Designing a nanobody against protocadherin gamma-C4

How does a binder grip a surface where greasy side chains lie right beside charged ones? This site on a cadherin domain of human protocadherin gamma-C4 mixes valine, leucine and methionine with glutamates and arginines. Covering nonpolar groups is generally favorable, but taking water away from a nearby charge has a cost.

Target sequence: QIRYPVPEESQEGTFVGNVAQDFLLDTDSLSARRLQVAGEVNQRHFRVDLDSGALLIKNPIDREALCGLSASCIVPLEFVTEGPLEMYRAEVEIVDVNDHAPRF

Starting nanobody: DVQLVESGGGLVQPGGSLRLSCAASGFTSSIYAMGWFRQAPGKEREFIGSIFVDLGSTFYAVSEKGRFTISRDNSKNTLYLQMNSLRPEDTAVYYCAAKLRSSKSNLFDYWGQGTLVTVSS

Predicted structure:
Amino acid sequence: QIRYPVPEESQEGTFVGNVAQDFLLDTDSLSARRLQVAGEVNQRHFRVDLDSGALLIKNPIDREALCGLSASCIVPLEFVTEGPLEMYRAEVEIVDVNDHAPRF
Amino acid sequence: DVQLVESGGGLVQPGGSLRLSCAASGFTSSIYAMGWFRQAPGKEREFIGSIFVDLGSTFYAVSEKGRFTISRDNSKNTLYLQMNSLRPEDTAVYYCAAKLRSSKSNLFDYWGQGTLVTVSS
Repeated sequence: QIRYPVPEESQEGTFVGNVAQDFLLDTDSLSARRLQVAGEVNQRHFRVDLDSGALLIKNPIDREALCGLSASCIVPLEFVTEGPLEMYRAEVEIVDVNDHAPRF
Repeated sequence: DVQLVESGGGLVQPGGSLRLSCAASGFTSSIYAMGWFRQAPGKEREFIGSIFVDLGSTFYAVSEKGRFTISRDNSKNTLYLQMNSLRPEDTAVYYCAAKLRSSKSNLFDYWGQGTLVTVSS
């Protein structure tokens, strides 16, 4: 099963992974087949670029809101294409990122 | 054996509402997704929408205009389709479909026998 690590609070437009490549989908057909993430919650945080097949951050992810205080934060994603209807799975791991640059 | 049995079809007037049910039984592994399709006479089978079991995420066909709602009762392994503002062109046999978590394909694996919905005055 495909898993993409992504830092929590990643900005809009952050690249997560190329789902079309990893699902072995023809990038020329993505618009016609409407490759997209299922579910309103996940659509709020993720989108698929139909020109490239890239999975991108749409809104920053609050790790605590999705996973609480869990040591690991794994978000299952479901993807759908039409014509014919096909379903694909991936996981996103929301990683806790510390970015402290001590000057001392 | 996995079985999907649809019910709730019937005759309804235009503008009316109908709720279809699909009971899933006989499975030995967990269901990953369930969905609704329909087929009008002489037409290809048409996807309506699906629900993914883990988060309850739904996905509706682009042609769906918000008149139909998919839901699932986890305690009964029952899928529902609430249809509102029905029109004569919604007349079709409605099929339930399921995909098991163990399935290797990207398609739905199991299909019900269908239930007929007729919308006419």

Every structure and change in binding described here is computed, not measured. Residues are numbered sequentially along each chain, not by an antibody scheme.

At the start, the binder's CDR2 loop lays F52 and F59 around target V80, while its CDR3 loop runs along the target from L85 to R89. Binder Y32 in CDR1 and framework residues F47 and V62 add further contacts. Each variant makes one or more substitutions in the running best, which is initially the starting nanobody, and is compared with it.

1. Could F52M/L55F/S57R boost the binder's affinity for the target? Prediction: No, it likely reduces binding greatly. In CDR2, binder F52 rests against target A38, E78, V80 and M87, binder L55 against target P76, and binder S57 only grazes the surface. The variant has no reliably modelled placement on the target, and the blame cannot be divided among three simultaneous substitutions.

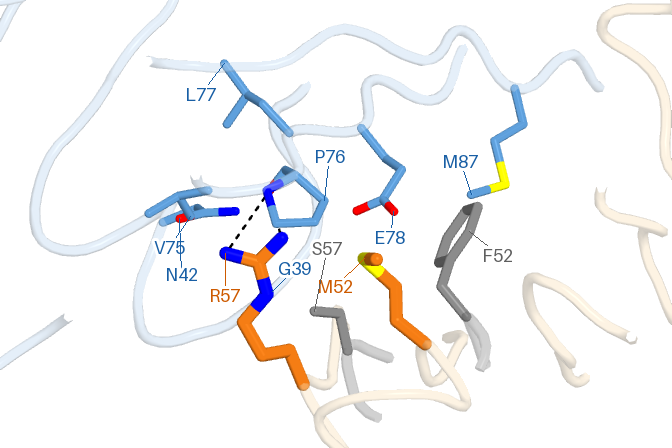
F52M and S57R are shown near target G39, P76, E78 and M87, with old side chains gray, new ones orange and target residues blue. These views use one predicted model apiece and draw its polar contacts as dashes; a bond that most other predictions lack is treated as absent in the text.

2. What happens to binding when the binder carries D54K? Prediction: Binding probably deteriorates sharply. Binder D54 in CDR2 just brushes target E78, so a lysine might seem a natural partner for that acid. Yet no dependable complex emerges. So light a contact does not explain the loss, though the aspartate may help shape its own loop.

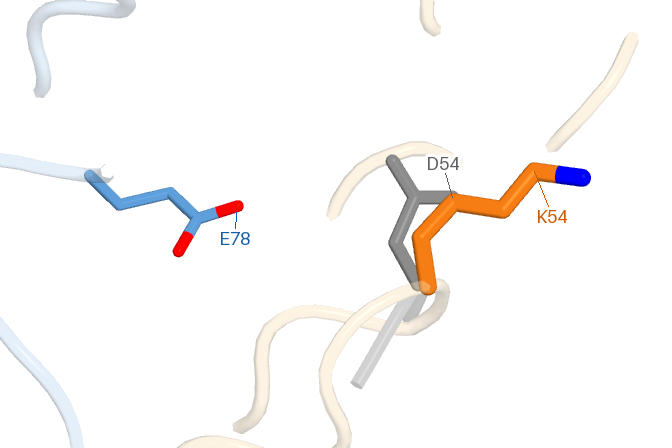
D54K is shown beside target E78.

3. What's the effect of L55S on binding? Prediction: Positive. The CDR2 leucine leans on target P76, whereas the serine makes a hydrogen bond to target E78. A small hydroxyl plausibly suits a carboxylate that binder F52 partly covers. L55S is carried forward in the running best.

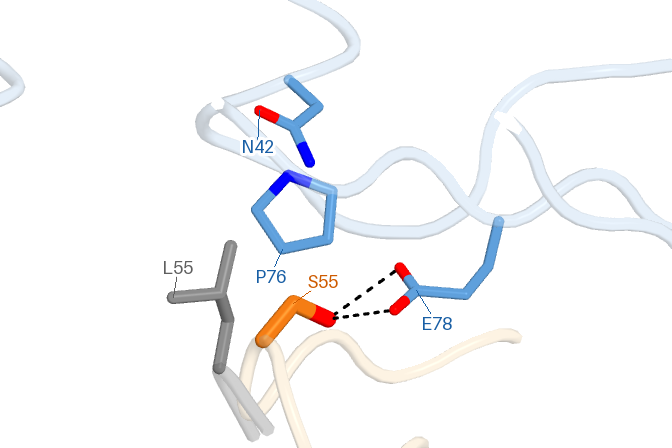
L55S is shown with target N42, P76 and E78.

4. Does S55N raise, lower or preserve binding? Prediction: Lowers it. The asparagine keeps a hydrogen bond to target E78 and adds one to the backbone of target P76. Elsewhere, however, a backbone hydrogen bond from binder V62 to target E82 disappears. The longer side chain may shift how the whole binder sits, and the serine stays.

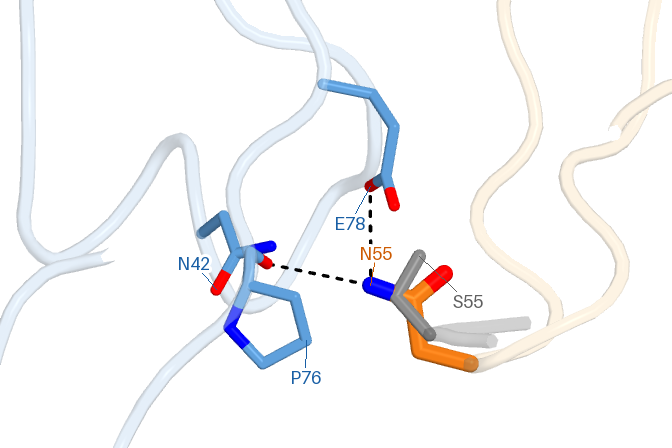
S55N is shown with target N42, P76 and E78.

5. A quick check on F52H/S55T/F59N: gain, loss or wash? Prediction: A large loss. Two CDR2 phenyl rings that cover target V80 become polar, including binder F59, which also meets target Q36 and E82. The serine bonded to target E78 gains a methyl group. No convincing bound arrangement remains, perhaps because nonpolar coverage is lost, though the substitutions are not tested separately.

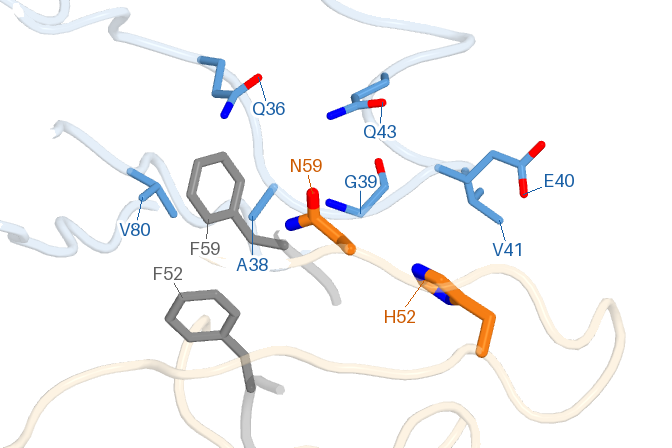
F59N and F52H are shown near target Q36, A38, G39 and V80.

6. Could L107F strengthen the binder's hold on the target? Prediction: Yes, it likely boosts binding. In the running best, binder L107 in CDR3 only skims target L85, E86 and M87. Phenylalanine settles against target L85, so the larger ring seems to reach nonpolar surface that leucine leaves underused. L107F joins L55S in the running best.

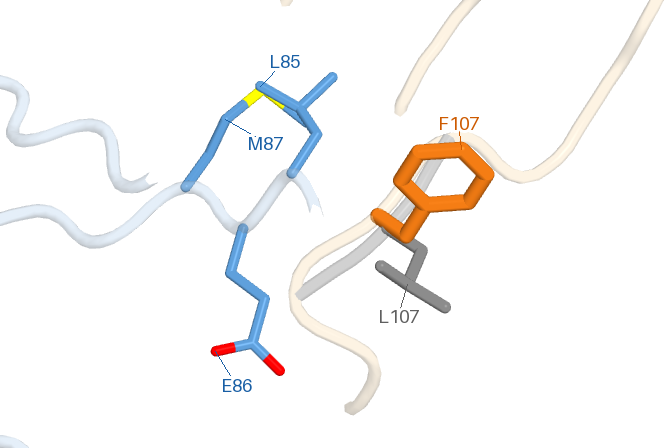
L107F is shown with target L85, E86 and M87.

7. How does binding fare when the binder carries Y32T/F52L/K99G? Prediction: It probably deteriorates severely. Each CDR loses bulk at a contact: binder Y32 against target R89, binder F52 against the patch around target V80, and binder K99 against target M87. The variant cannot be placed with confidence. Lost packing is a reasonable inference, without any one position being singled out.

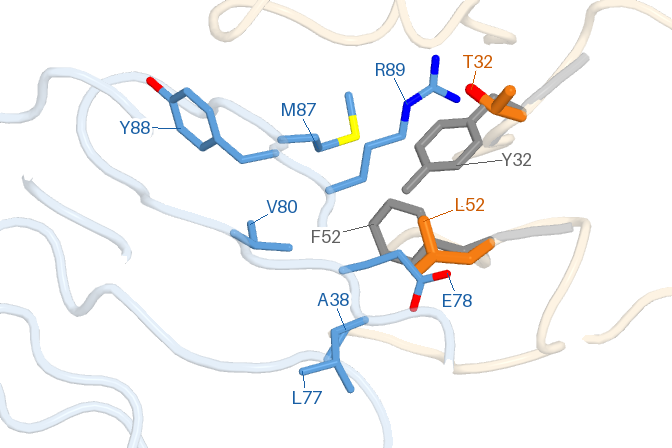
F52L and Y32T are laid onto the earlier design's pose, near target E78, V80, M87 and R89.

8. What's the effect of F108S on binding? Prediction: Negative, and strongly so. Binder F108 in CDR3 spans target L85 and M87, and with serine there the complex is no longer credibly modelled. A short polar side chain presumably cannot cover these two greasy residues. As a lone substitution, this points to the ring as an anchor.

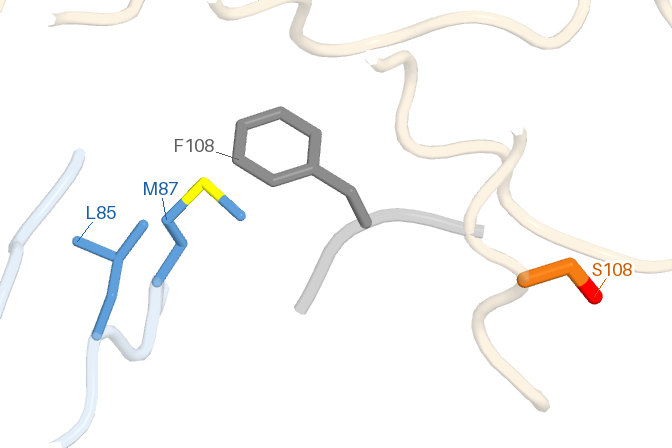
F108S is overlaid on the earlier design's pose, beside target L85 and M87.

9. Does K99F raise, lower or preserve binding? Prediction: Lowers it. Both side chains lie against target M87 from CDR3. Binder Y32 even gains packing and a hydrogen bond with target E78, and binder R101 is no longer close to the like charge of target R89. These changes look favorable, so the contacts do not explain the result.

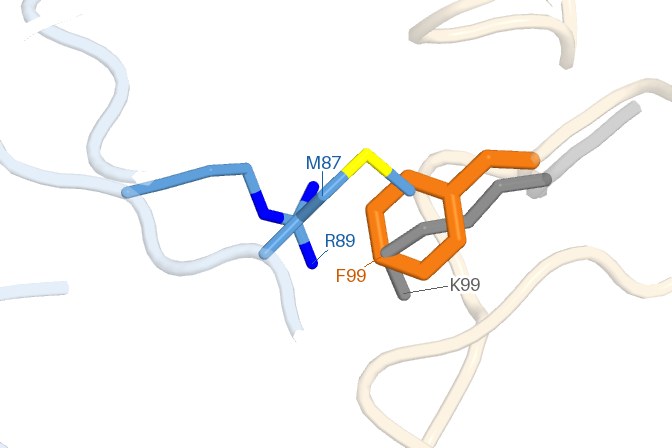
K99F is shown with target M87 and R89.

10. Is N106V a gain, a loss or a wash? Prediction: A wash. Like asparagine, valine at this CDR3 position touches target E86 and Y88 and shares a backbone hydrogen bond with target M87. A bond between backbones needs no particular side chain, which may explain the tolerance. Binder K99 loses its contact with target M87, and the running best is unchanged.

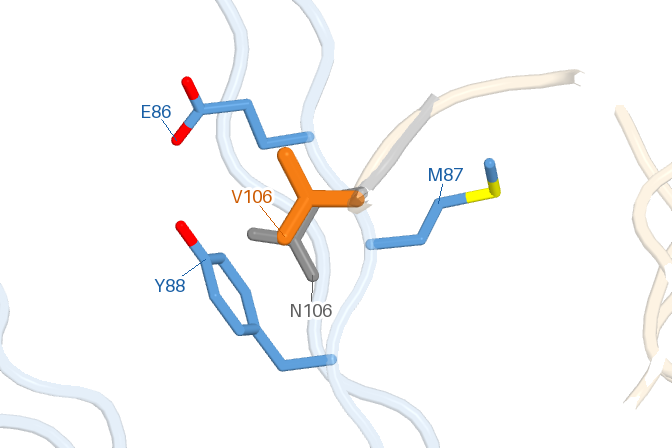
N106V is shown with target E86, M87 and Y88.

11. Could F52Y boost affinity for the target? Prediction: No, it likely reduces binding drastically. Tyrosine adds just a hydroxyl to the ring nestled among target A38, E78, V80 and M87, yet no trustworthy binding geometry is found. The fit may leave no room for that oxygen, or bury it without a partner.

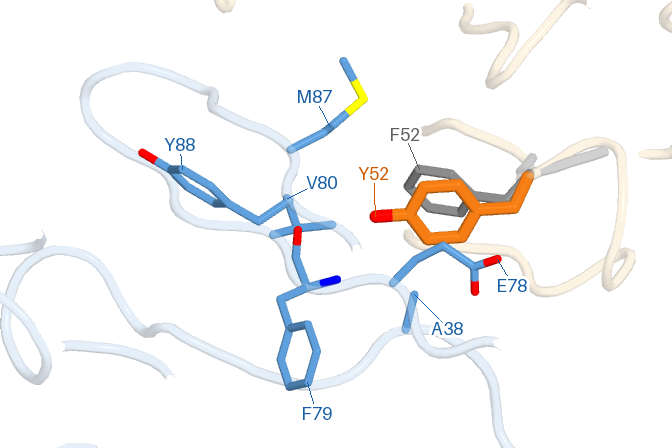
F52Y is laid onto the earlier design's pose, among target A38, E78, V80 and M87.

12. What happens to binding with Y32D/N106Y/F108M? Prediction: Binding probably deteriorates a great deal. Binder D32 gains a salt bridge to target R89, and binder Y106 keeps the asparagine's contacts. But binder M108 touches only target M87, and both it and binder F107 are off target L85. Backbone hydrogen bonds from binder T58 to target G39 and binder R101 to target R89 also vanish. Losing cover on target L85 may contribute, though no substitution is isolated.

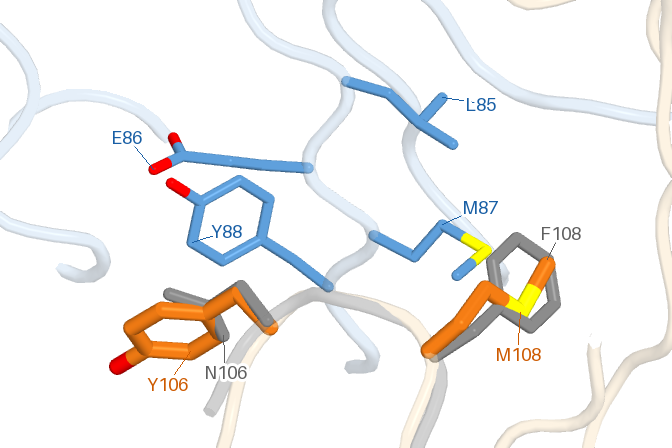
N106Y and F108M are shown with target L85, E86, M87 and Y88.

13. What's the effect of F59W on binding? Prediction: Neutral. The larger CDR2 ring stays on target V80 and trades target Q36 and E82 for L85. Meanwhile, binder framework residue F37 loses its own contact with that leucine. The exchanges appear to cancel, and phenylalanine stays.

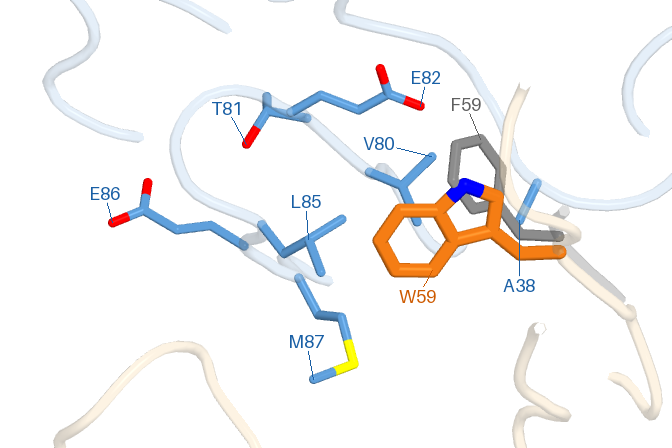
F59W is shown near target V80, E82 and L85.

14. Does S57R/R101S/F107D raise, lower or preserve binding? Prediction: Lowers it greatly. Arginine replaces a small side chain against target A38, binder position 101 loses its positive charge near target R89, and an acid replaces the ring on target L85. The variant has no well-defined position on the target. Crowding or a charge against nonpolar surface could outweigh any relief from repulsion, but the causes cannot be separated.

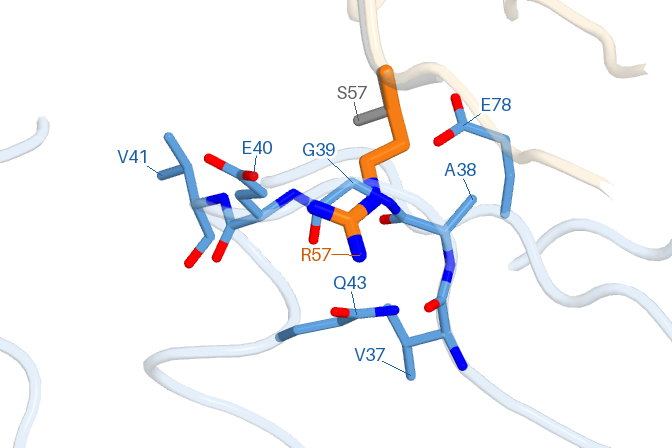
S57R is overlaid on the earlier design's pose, near target A38, G39, E40 and E78.

15. A quick check on N106M: gain, loss or wash? Prediction: A wash. Methionine keeps the contacts with target E86 and Y88 and the backbone bond to target M87. Together with the valine result, this suggests that the main chain does most of the work here. The running best keeps its asparagine.

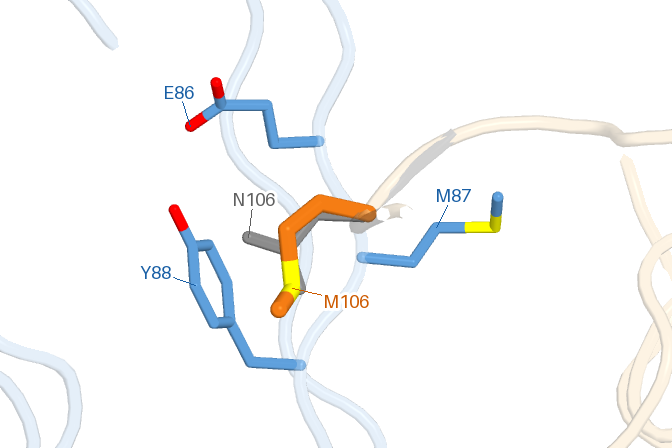
N106M is shown with target E86, M87 and Y88.

16. Could F52Q tighten binding to the target? Prediction: No, it likely weakens binding severely. A flexible polar amide replaces the ring against target A38, E78, V80 and M87, and no reliable complex results. Since tyrosine also fares badly, this spot seems to need a side chain that is both flat and nonpolar.

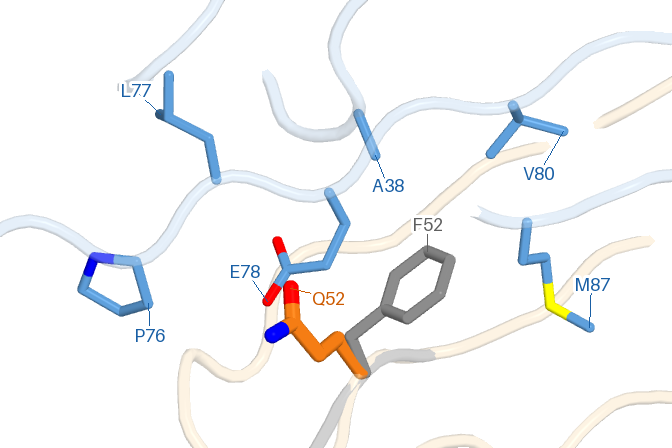
F52Q is laid onto the earlier design's pose, among target A38, E78, V80 and M87.

17. What happens to binding when the binder carries S57N/R101D/N106R? Prediction: Binding probably improves. Binder N57 keeps the serine's contact with target A38 and extends to target G39 and E78, hydrogen bonding to the latter. In CDR3, binder D101 retains a backbone bond to target R89 and replaces a like-charge pairing with a salt bridge, although binder K99 now lies near that arginine. Binder R106 keeps the asparagine's contacts. The new polar pairings are plausible causes, but neither is tested alone. All three substitutions are carried forward.

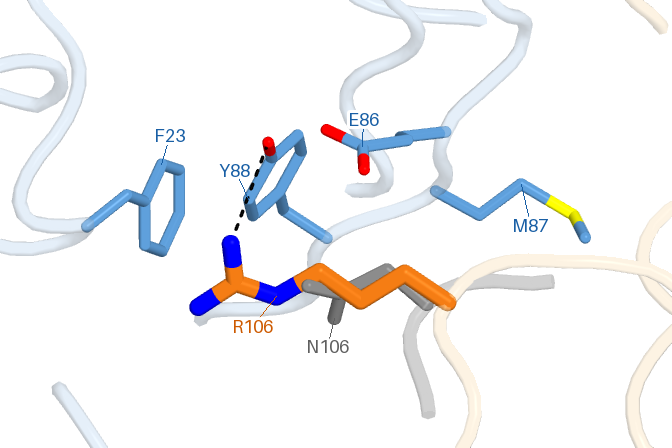
N106R is shown with target F23, E86, M87 and Y88.

The best design overall carries L55S/S57N/R101D/N106R/L107F. It is predicted to bind far better than the starting nanobody, with a confidently modelled interface.

Final sequence: DVQLVESGGGLVQPGGSLRLSCAASGFTSSIYAMGWFRQAPGKEREFIGSIFVDSGNTFYAVSEKGRFTISRDNSKNTLYLQMNSLRPEDTAVYYCAAKLDSSKSRFFDYWGQGTLVTVSS

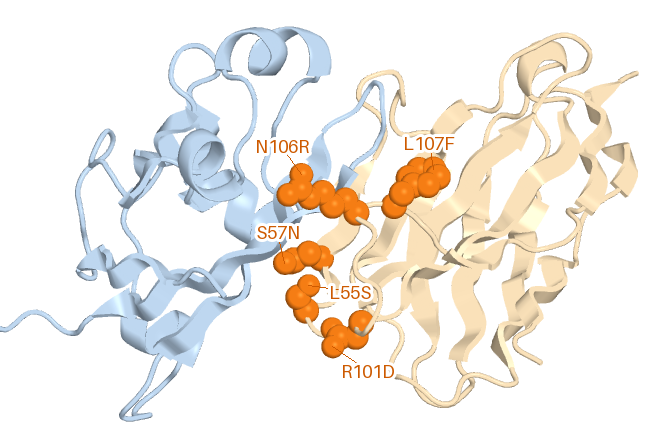
The final complex is shown with the target pale blue, the binder pale orange and the side chains that differ from the start as orange spheres.

What does this target want from a binder? The predictions favor aromatic rings over its nonpolar strip: binder F52 on target A38, V80 and M87, binder F108 on target L85 and M87, and binder F107 on target L85. Single substitutions support each of these. Binder position 59, over target V80, accepts either phenylalanine or tryptophan.

Around that core, the predictions favor partners for the target's charges. Target E78 is served by a small serine at binder position 55 and an asparagine at 57, and target R89 by an aspartate at binder position 101, though the last two are supported only as part of a combination. Binder position 106 holds target M87 through its backbone and tolerates varied side chains.

The predictions argue against adding polarity at binder positions 52 or 108, and against D54K, S55N and K99F. Arginine at binder position 57 and aspartate at 107 are suspect, but appear only alongside other substitutions. An extra hydrogen bond or salt bridge does not ensure a predicted gain, so each is best judged together with what the rest of the interface gives up.